User: A tyrosine on a strand of a Spirochaetia metal-sulfur cluster biosynthetic enzyme sits against two loops of my nanobody. How do replacements around this site fare?
Target: MSDETQNPQIDASAEPSAPESAPASGSTEASGPSAPGSQTETIDQIWKEIGTVADPEIGIAITELGLVYDVQLDGDRALVTMTLTSMGCPVGPQIQTAVHGACLRVEGIEDAEVEIVFSPPWNPREMASEEAQMMLGIY
Starting nanobody: QVQLQESGGGLVQAGGSLRLSCAASGSNIEFYNVGWYRQAPGKQRELVAVIRFRGPDYADSVKGRFTISRDNAKNTVYLQMDSLRPEDTAVYYCNAEPIARPSLDYWGQGTQVTVSS

Predicted complex (target, then binder):
Amino acid sequence: MSDETQNPQIDASAEPSAPESAPASGSTEASGPSAPGSQTETIDQIWKEIGTVADPEIGIAITELGLVYDVQLDGDRALVTMTLTSMGCPVGPQIQTAVHGACLRVEGIEDAEVEIVFSPPWNPREMASEEAQMMLGIY
Amino acid sequence: QVQLQESGGGLVQAGGSLRLSCAASGSNIEFYNVGWYRQAPGKQRELVAVIRFRGPDYADSVKGRFTISRDNAKNTVYLQMDSLRPEDTAVYYCNAEPIARPSLDYWGQGTQVTVSS
Repeated sequence: MSDETQNPQIDASAEPSAPESAPASGSTEASGPSAPGSQTETIDQIWKEIGTVADPEIGIAITELGLVYDVQLDGDRALVTMTLTSMGCPVGPQIQTAVHGACLRVEGIEDAEVEIVFSPPWNPREMASEEAQMMLGIY
Repeated sequence: QVQLQESGGGLVQAGGSLRLSCAASGSNIEFYNVGWYRQAPGKQRELVAVIRFRGPDYADSVKGRFTISRDNAKNTVYLQMDSLRPEDTAVYYCNAEPIARPSLDYWGQGTQVTVSS
């Protein structure tokens, strides 16, 4: 696609910086050969449904906490990579089950795989949304 | 929050090598997908290489010639560019995108790479 998504503000000559001018969406493949609209829409819906899952001890959505690291599709199978607030989190299996169910609510998804990883380790100051950080008291 | 400073650009003959550095401050790069984009005059900015938590990805045009790497102790990402060609001439920009919420990006100011024949 030939569009610059954003107008680059920094157009300096010898060492131009571009705080917003990027095919930055291109690292999410907006500028690559193509992105099928229905697949992108499906991934967006998976993110939305996963966003209804809250950590039951904290009461904040796992997406707002920054626990979800990746969502991909393999045909009609959702592949979710996420972490937990700690390695010994006792509600981890409950969260995994809820995420799996959330993926299956998305039209066109027949199966889901939810992988728990601990690298990189969860850091809420870096990974949680601004709103979640305020709710957690880290600002 | 994270601030990025690029270095290592310059003029090099075709077939030569350069190593770009992207030094980060204010935050730890291990929590970001960090990569390099480039923009040649009259062209759109394009992805060159990115190191994600799952590993590196490269544009087809640079596979086998460029290598992205990360040194967490130095909080720095490198782009080793070998077998350089005149079409690699561009301003190269470092980009950092938070792993868990990839909608918010941070950019360096860019460093010029010029490959002469």

Advisor: That is target Y69, touched by binder F53, I99 and A100, with each chain numbered sequentially rather than by an antibody scheme. All structures and binding changes here are computed, and none is confirmed by measurement. Each variant is compared with the parent sequence, the best design so far.

User: Could you tell me whether R101Y in CDR3 improves affinity?

Advisor: No, predicted affinity drops. R101 forms a salt bridge with target E64 and touches S129. Tyrosine lacks the charge, which may be why the variant finds no reliable pose.

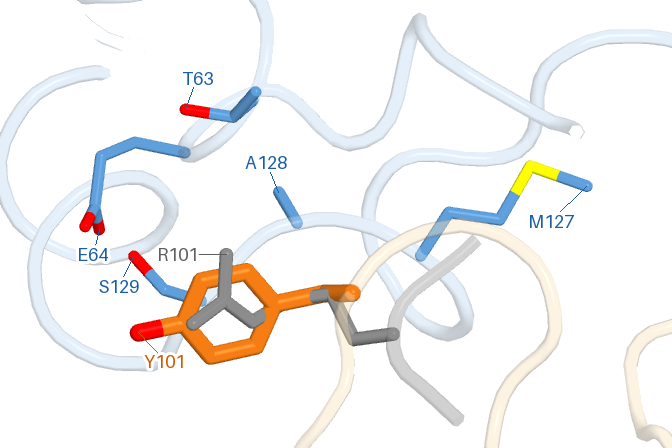
R101Y near target E64 and S129, with the old side chain gray, the new one orange and target residues blue. Here and below, any dashes link polar atoms that lie close in one sampled model; the text goes by what most predictions agree on, which may be fewer bonds.

User: Would you keep or drop R52K/F53M in CDR2?

Advisor: Either way; predicted binding hardly shifts, so the parent stays. K52 grazes target Q72, where R52 has no stable partner. M53 retains target Y69 and P120 but loses D70 and T81, so a ring seems dispensable here.

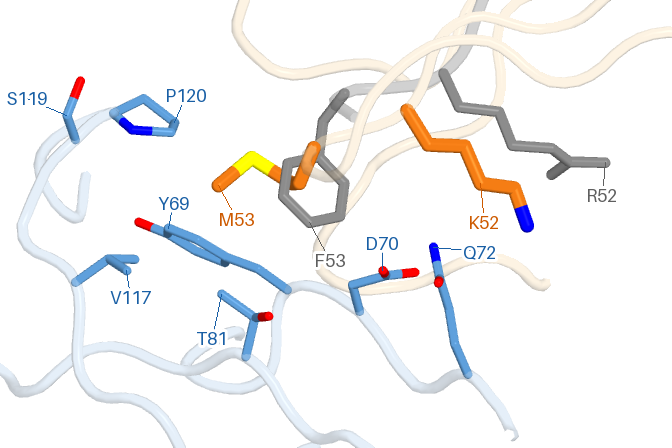
R52K/F53M near target Y69, D70 and Q72.

User: Explain whether F31H in CDR1 gains or loses affinity.

Advisor: It loses predicted affinity. F31 rests against target P120, E126 and M127, while the variant has no dependable pose. Histidine is probably too polar for the proline and methionine.

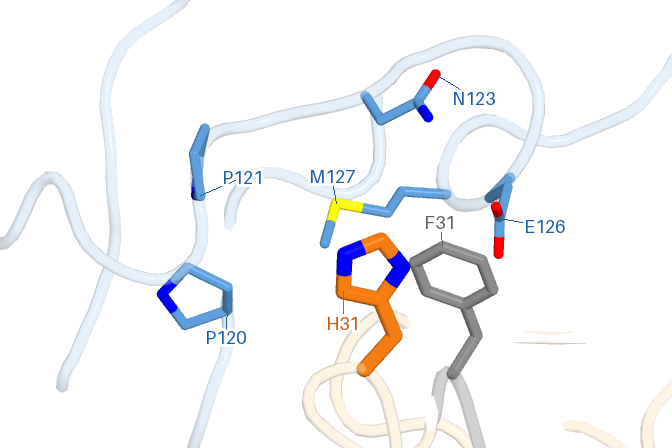
F31H near target P120, E126 and M127.

User: After F53D, does binding go down?

Advisor: Yes, predicted binding falls, with no convincing pose. F53 covers target Y69, D70, T81 and P120. Aspartate gives up that nonpolar surface and likely repels D70.

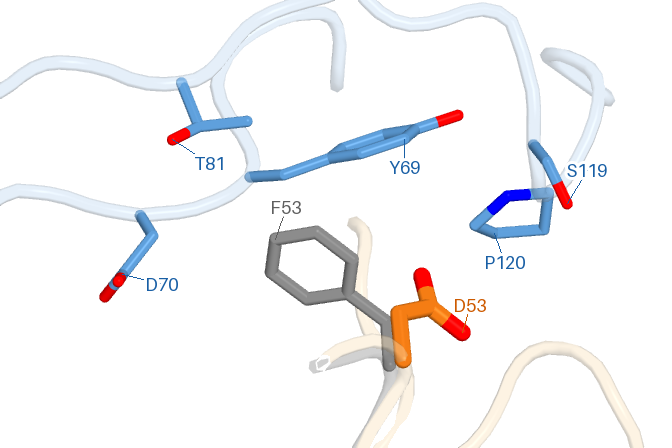
F53D, laid onto the parent's pose, near target Y69 and D70.

User: Does A100M in CDR3 improve binding?

Advisor: No, predicted binding worsens. A100 nestles against target G66, Y69 and M127. The variant cannot be placed confidently, suggesting too little room for methionine.

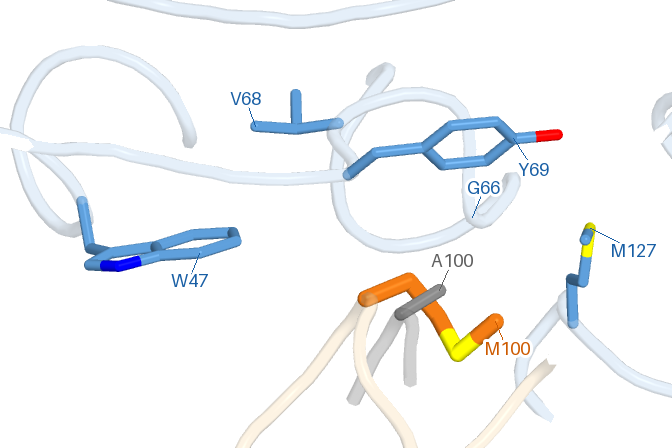
A100M near target G66, Y69 and M127.

User: Is I99M predicted to strengthen or weaken binding?

Advisor: To strengthen it, so this becomes the parent. Both side chains touch target Y69, but the pose shifts and binder A100 leaves Y69 and M127. Flexible methionine may fit the ring better, though the contacts don't explain the gain.

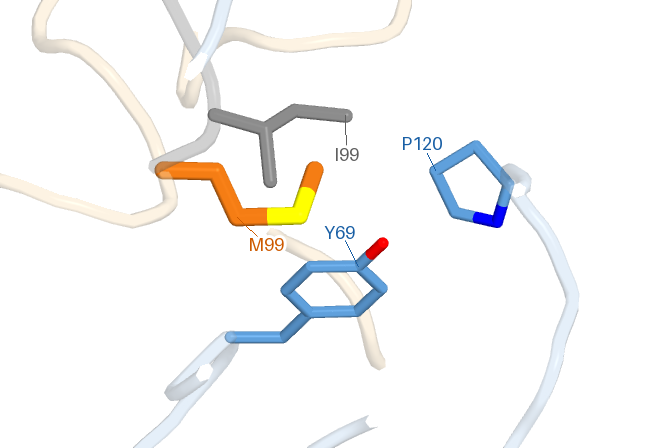
I99M near target Y69 and P120.

User: Can you say whether S27Y/D105N improves affinity?

Advisor: No, computed affinity drops. In CDR1, S27 hydrogen-bonds to target E126, whereas Y27 finds no lasting partner. In CDR3, N105 brushes target T28 and E29, where D105 holds nothing. The lost bond is a plausible cause, but neither replacement is isolated.

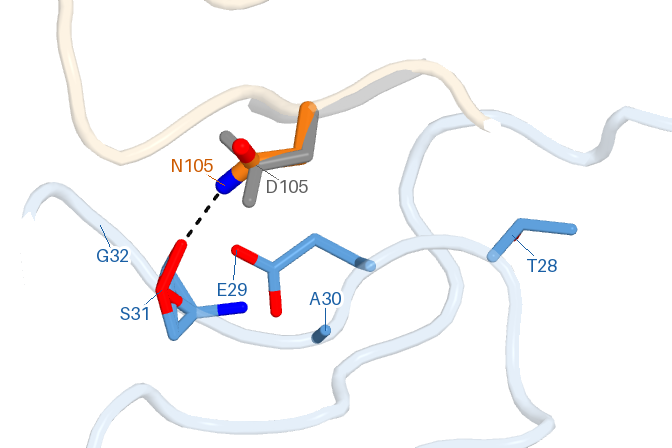
D105N near target T28 and E29, with the parent laid onto the new pose.

User: Should I keep or drop A100L/R101S?

Advisor: Drop it; predicted binding suffers badly. In this parent, A100 touches target G66, while R101 hydrogen-bonds to the M127 backbone and lies against A128 and S129. The variant has no trustworthy pose, perhaps through crowding, the missing arginine, or both.

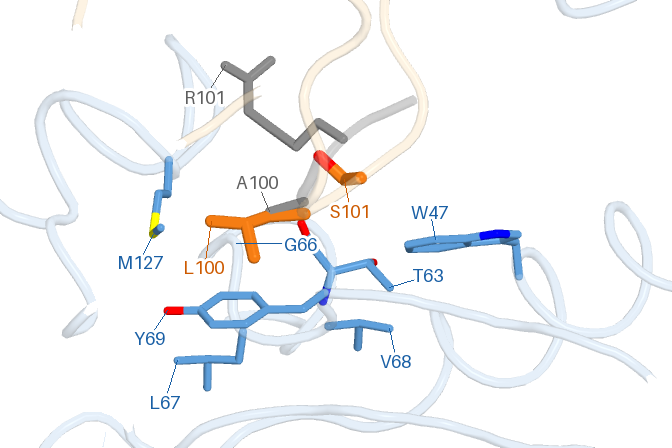
A100L/R101S, laid onto the parent's pose, near target G66 and M127.

User: Does F53I/A100T gain or lose affinity?

Advisor: It gains substantially in the prediction and becomes the parent. I53 keeps target Y69 and T81, trading V117 and P120 for D70. Beyond alanine's G66 contact, T100 reaches target Y69 and M127 and hydrogen-bonds to the M127 backbone. Binder R52 also takes over the salt bridge to target D70 from R54. Compact, branched side chains may suit both spots, but the credit cannot be divided.

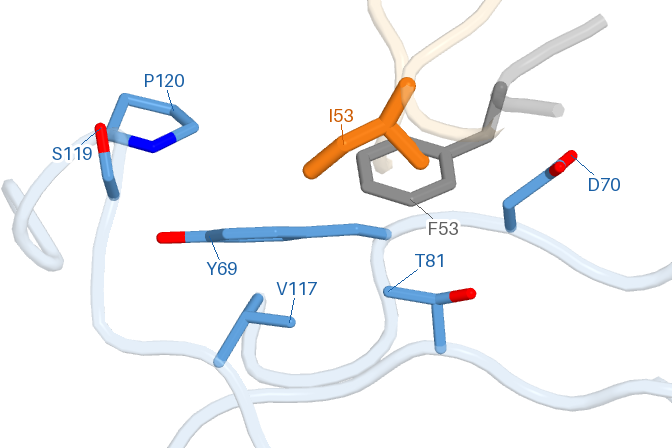
F53I near target Y69, D70 and T81.

User: With P102L in CDR3, does binding fall?

Advisor: No, it is predicted to rise, making this the parent. P102 touches target W47, whereas L102 lies against E64, A128 and S129. Binder R101 now meets W47 and forms a salt bridge with target D44, although R52 and T100 lose target Q72 and Y69, respectively. Removing proline may let the loop settle differently.

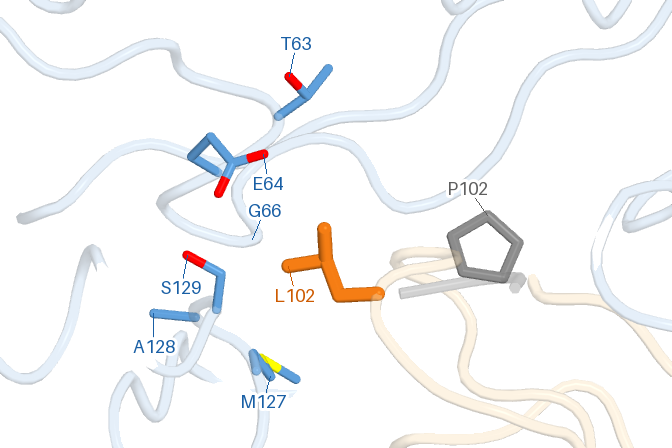
P102L near target E64, A128 and S129, with the parent laid onto the new pose.

User: Does T100I improve binding?

Advisor: No, modelled binding is far worse. T100 touches target G66 and M127 and hydrogen-bonds to the latter's backbone. I100 meets M127 and A128 in a different pose, without that bond. Added bulk and the missing hydroxyl could both matter.

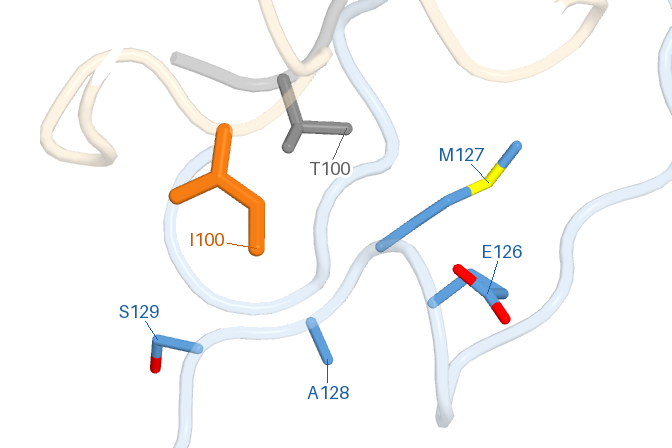
T100I near target M127 and A128, with the parent laid onto the new pose.

User: Is L102F/D105Y expected to strengthen or weaken binding?

Advisor: To weaken it greatly. F102 adds target T63 to leucine's contacts, and position 105 stays unengaged. Binder R54 gains bonds to target V80 and E113, but M99 loses target P120 and T100 loses G66. A ring may displace CDR3, though either replacement could be responsible.

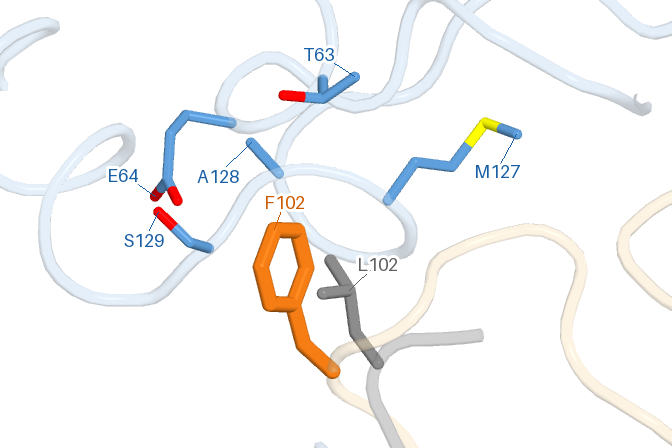
L102F near target T63, E64 and A128, with the parent laid onto the new pose.

User: Could you tell me whether F31I improves affinity?

Advisor: Yes, predicted affinity improves, and this becomes the parent. I31 touches the same target P120, E126 and M127, in a different pose. Given the histidine result, nonpolar character seems to matter more than a ring, though the contacts alone don't explain the gain.

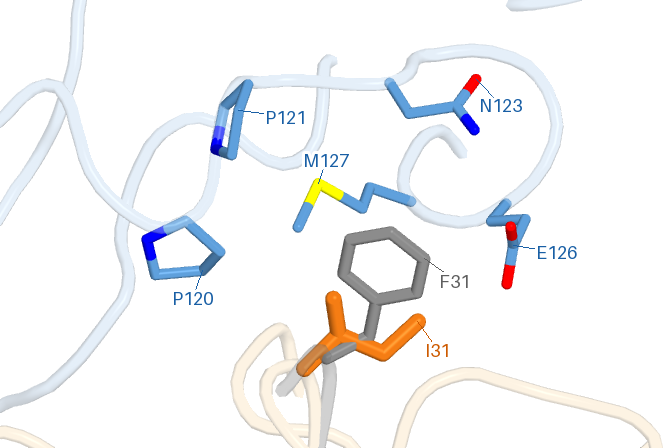
F31I near target P120, E126 and M127.

User: Would you keep or drop L102W?

Advisor: Drop it; computed binding suffers. W102 retains target E64, A128 and S129 and adds T63, including a hydrogen bond to its backbone. The pose shifts, so accommodating the large ring may cost more than these contacts repay.

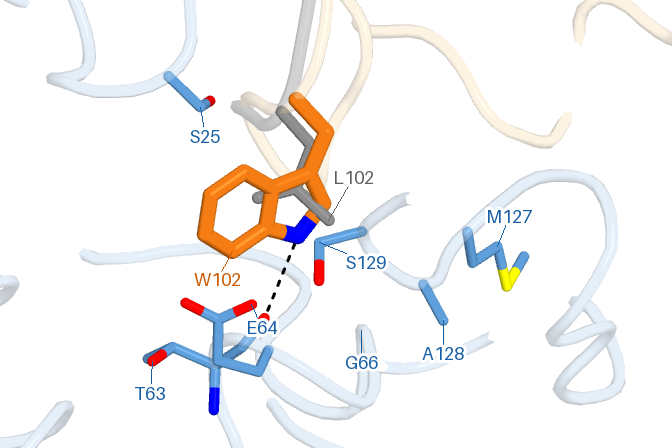
L102W near target T63, E64 and S129, with the parent laid onto the new pose.

User: Explain whether R101F gains or loses affinity.

Advisor: It loses a great deal of predicted affinity, leaving no reliable pose. R101 pairs with target D44 and rests on W47. Phenylalanine, like tyrosine earlier, cannot form a salt bridge, which suggests the charge matters.

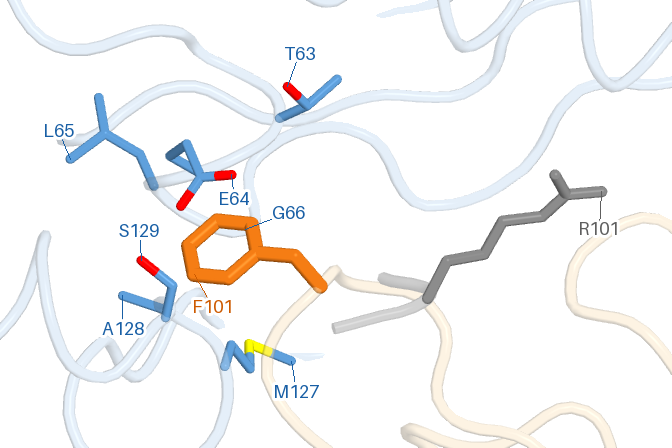
R101F, laid onto the parent's pose, near target E64 and M127.

User: After R52Y, does binding decline?

Advisor: Yes, it declines in the prediction. R52 forms a salt bridge with target D70, while Y52 only skims D70 and Q72 in another pose. Losing the charge pair is the likely cost.

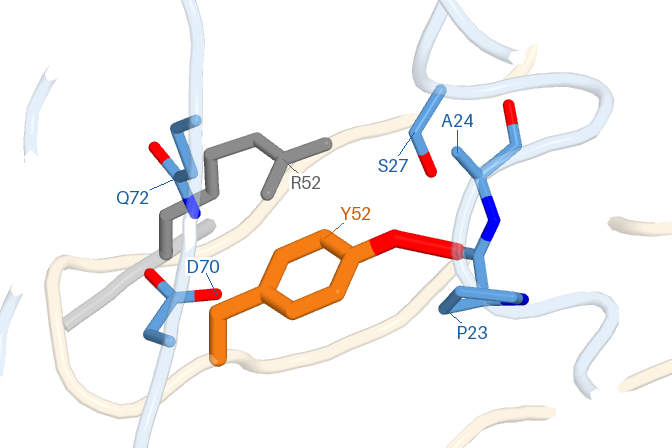
R52Y near target D70 and Q72.

User: Does T100Y/D105K improve binding?

Advisor: No, predicted binding is much worse. T100 touches only target G66 in this parent. Y100 adds E126 and M127, with a hydrogen bond to the E126 backbone, but the pose changes. Position 105 has no stable partner either way. Bulk at 100 is suspect again, though not isolated.

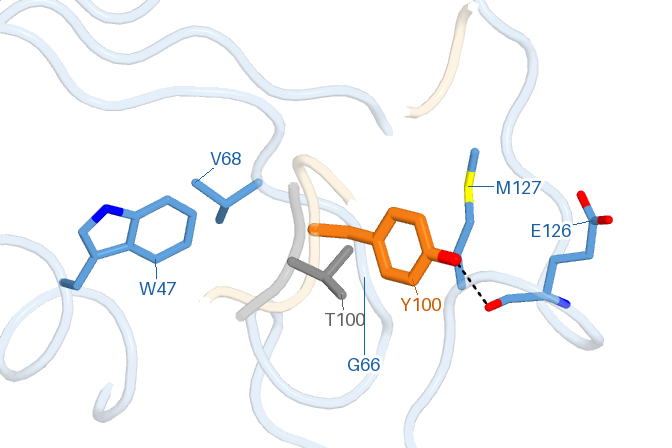
T100Y near target G66, E126 and M127.

User: Which design comes out best, and what does this target want?

Advisor: The best carries F31I/F53I/I99M/A100T/P102L. It is predicted to bind far better than the start, with a confidently modelled interface.
Final nanobody: QVQLQESGGGLVQAGGSLRLSCAASGSNIEIYNVGWYRQAPGKQRELVAVIRIRGPDYADSVKGRFTISRDNAKNTVYLQMDSLRPEDTAVYYCNAEPMTRLSLDYWGQGTQVTVSS

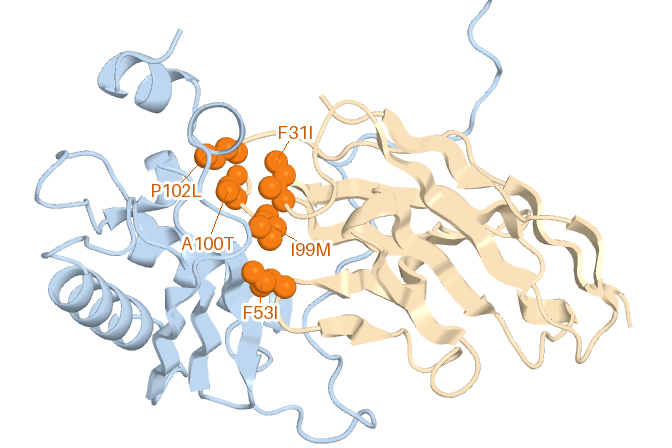
The final complex, with the target pale blue, the binder pale orange and the changed side chains as orange spheres.

The predictions favor medium-sized nonpolar side chains at the core: binder I31 against target P120 and M127, I53 and M99 against Y69, and L102 against A128 and S129. Position 100, beside target G66, seems to need something small, such as threonine.

Around these, they favor arginines facing acids: binder R52 with target D70, R101 with D44 beside W47, and R54, never itself varied, with E115. Binder S27 supplies a hydrogen bond to target E126.

They disfavor histidine at 31, aspartate at 53, bulk at 100, and aromatic rings at 52, 101 or 102, even where a larger side chain adds contacts.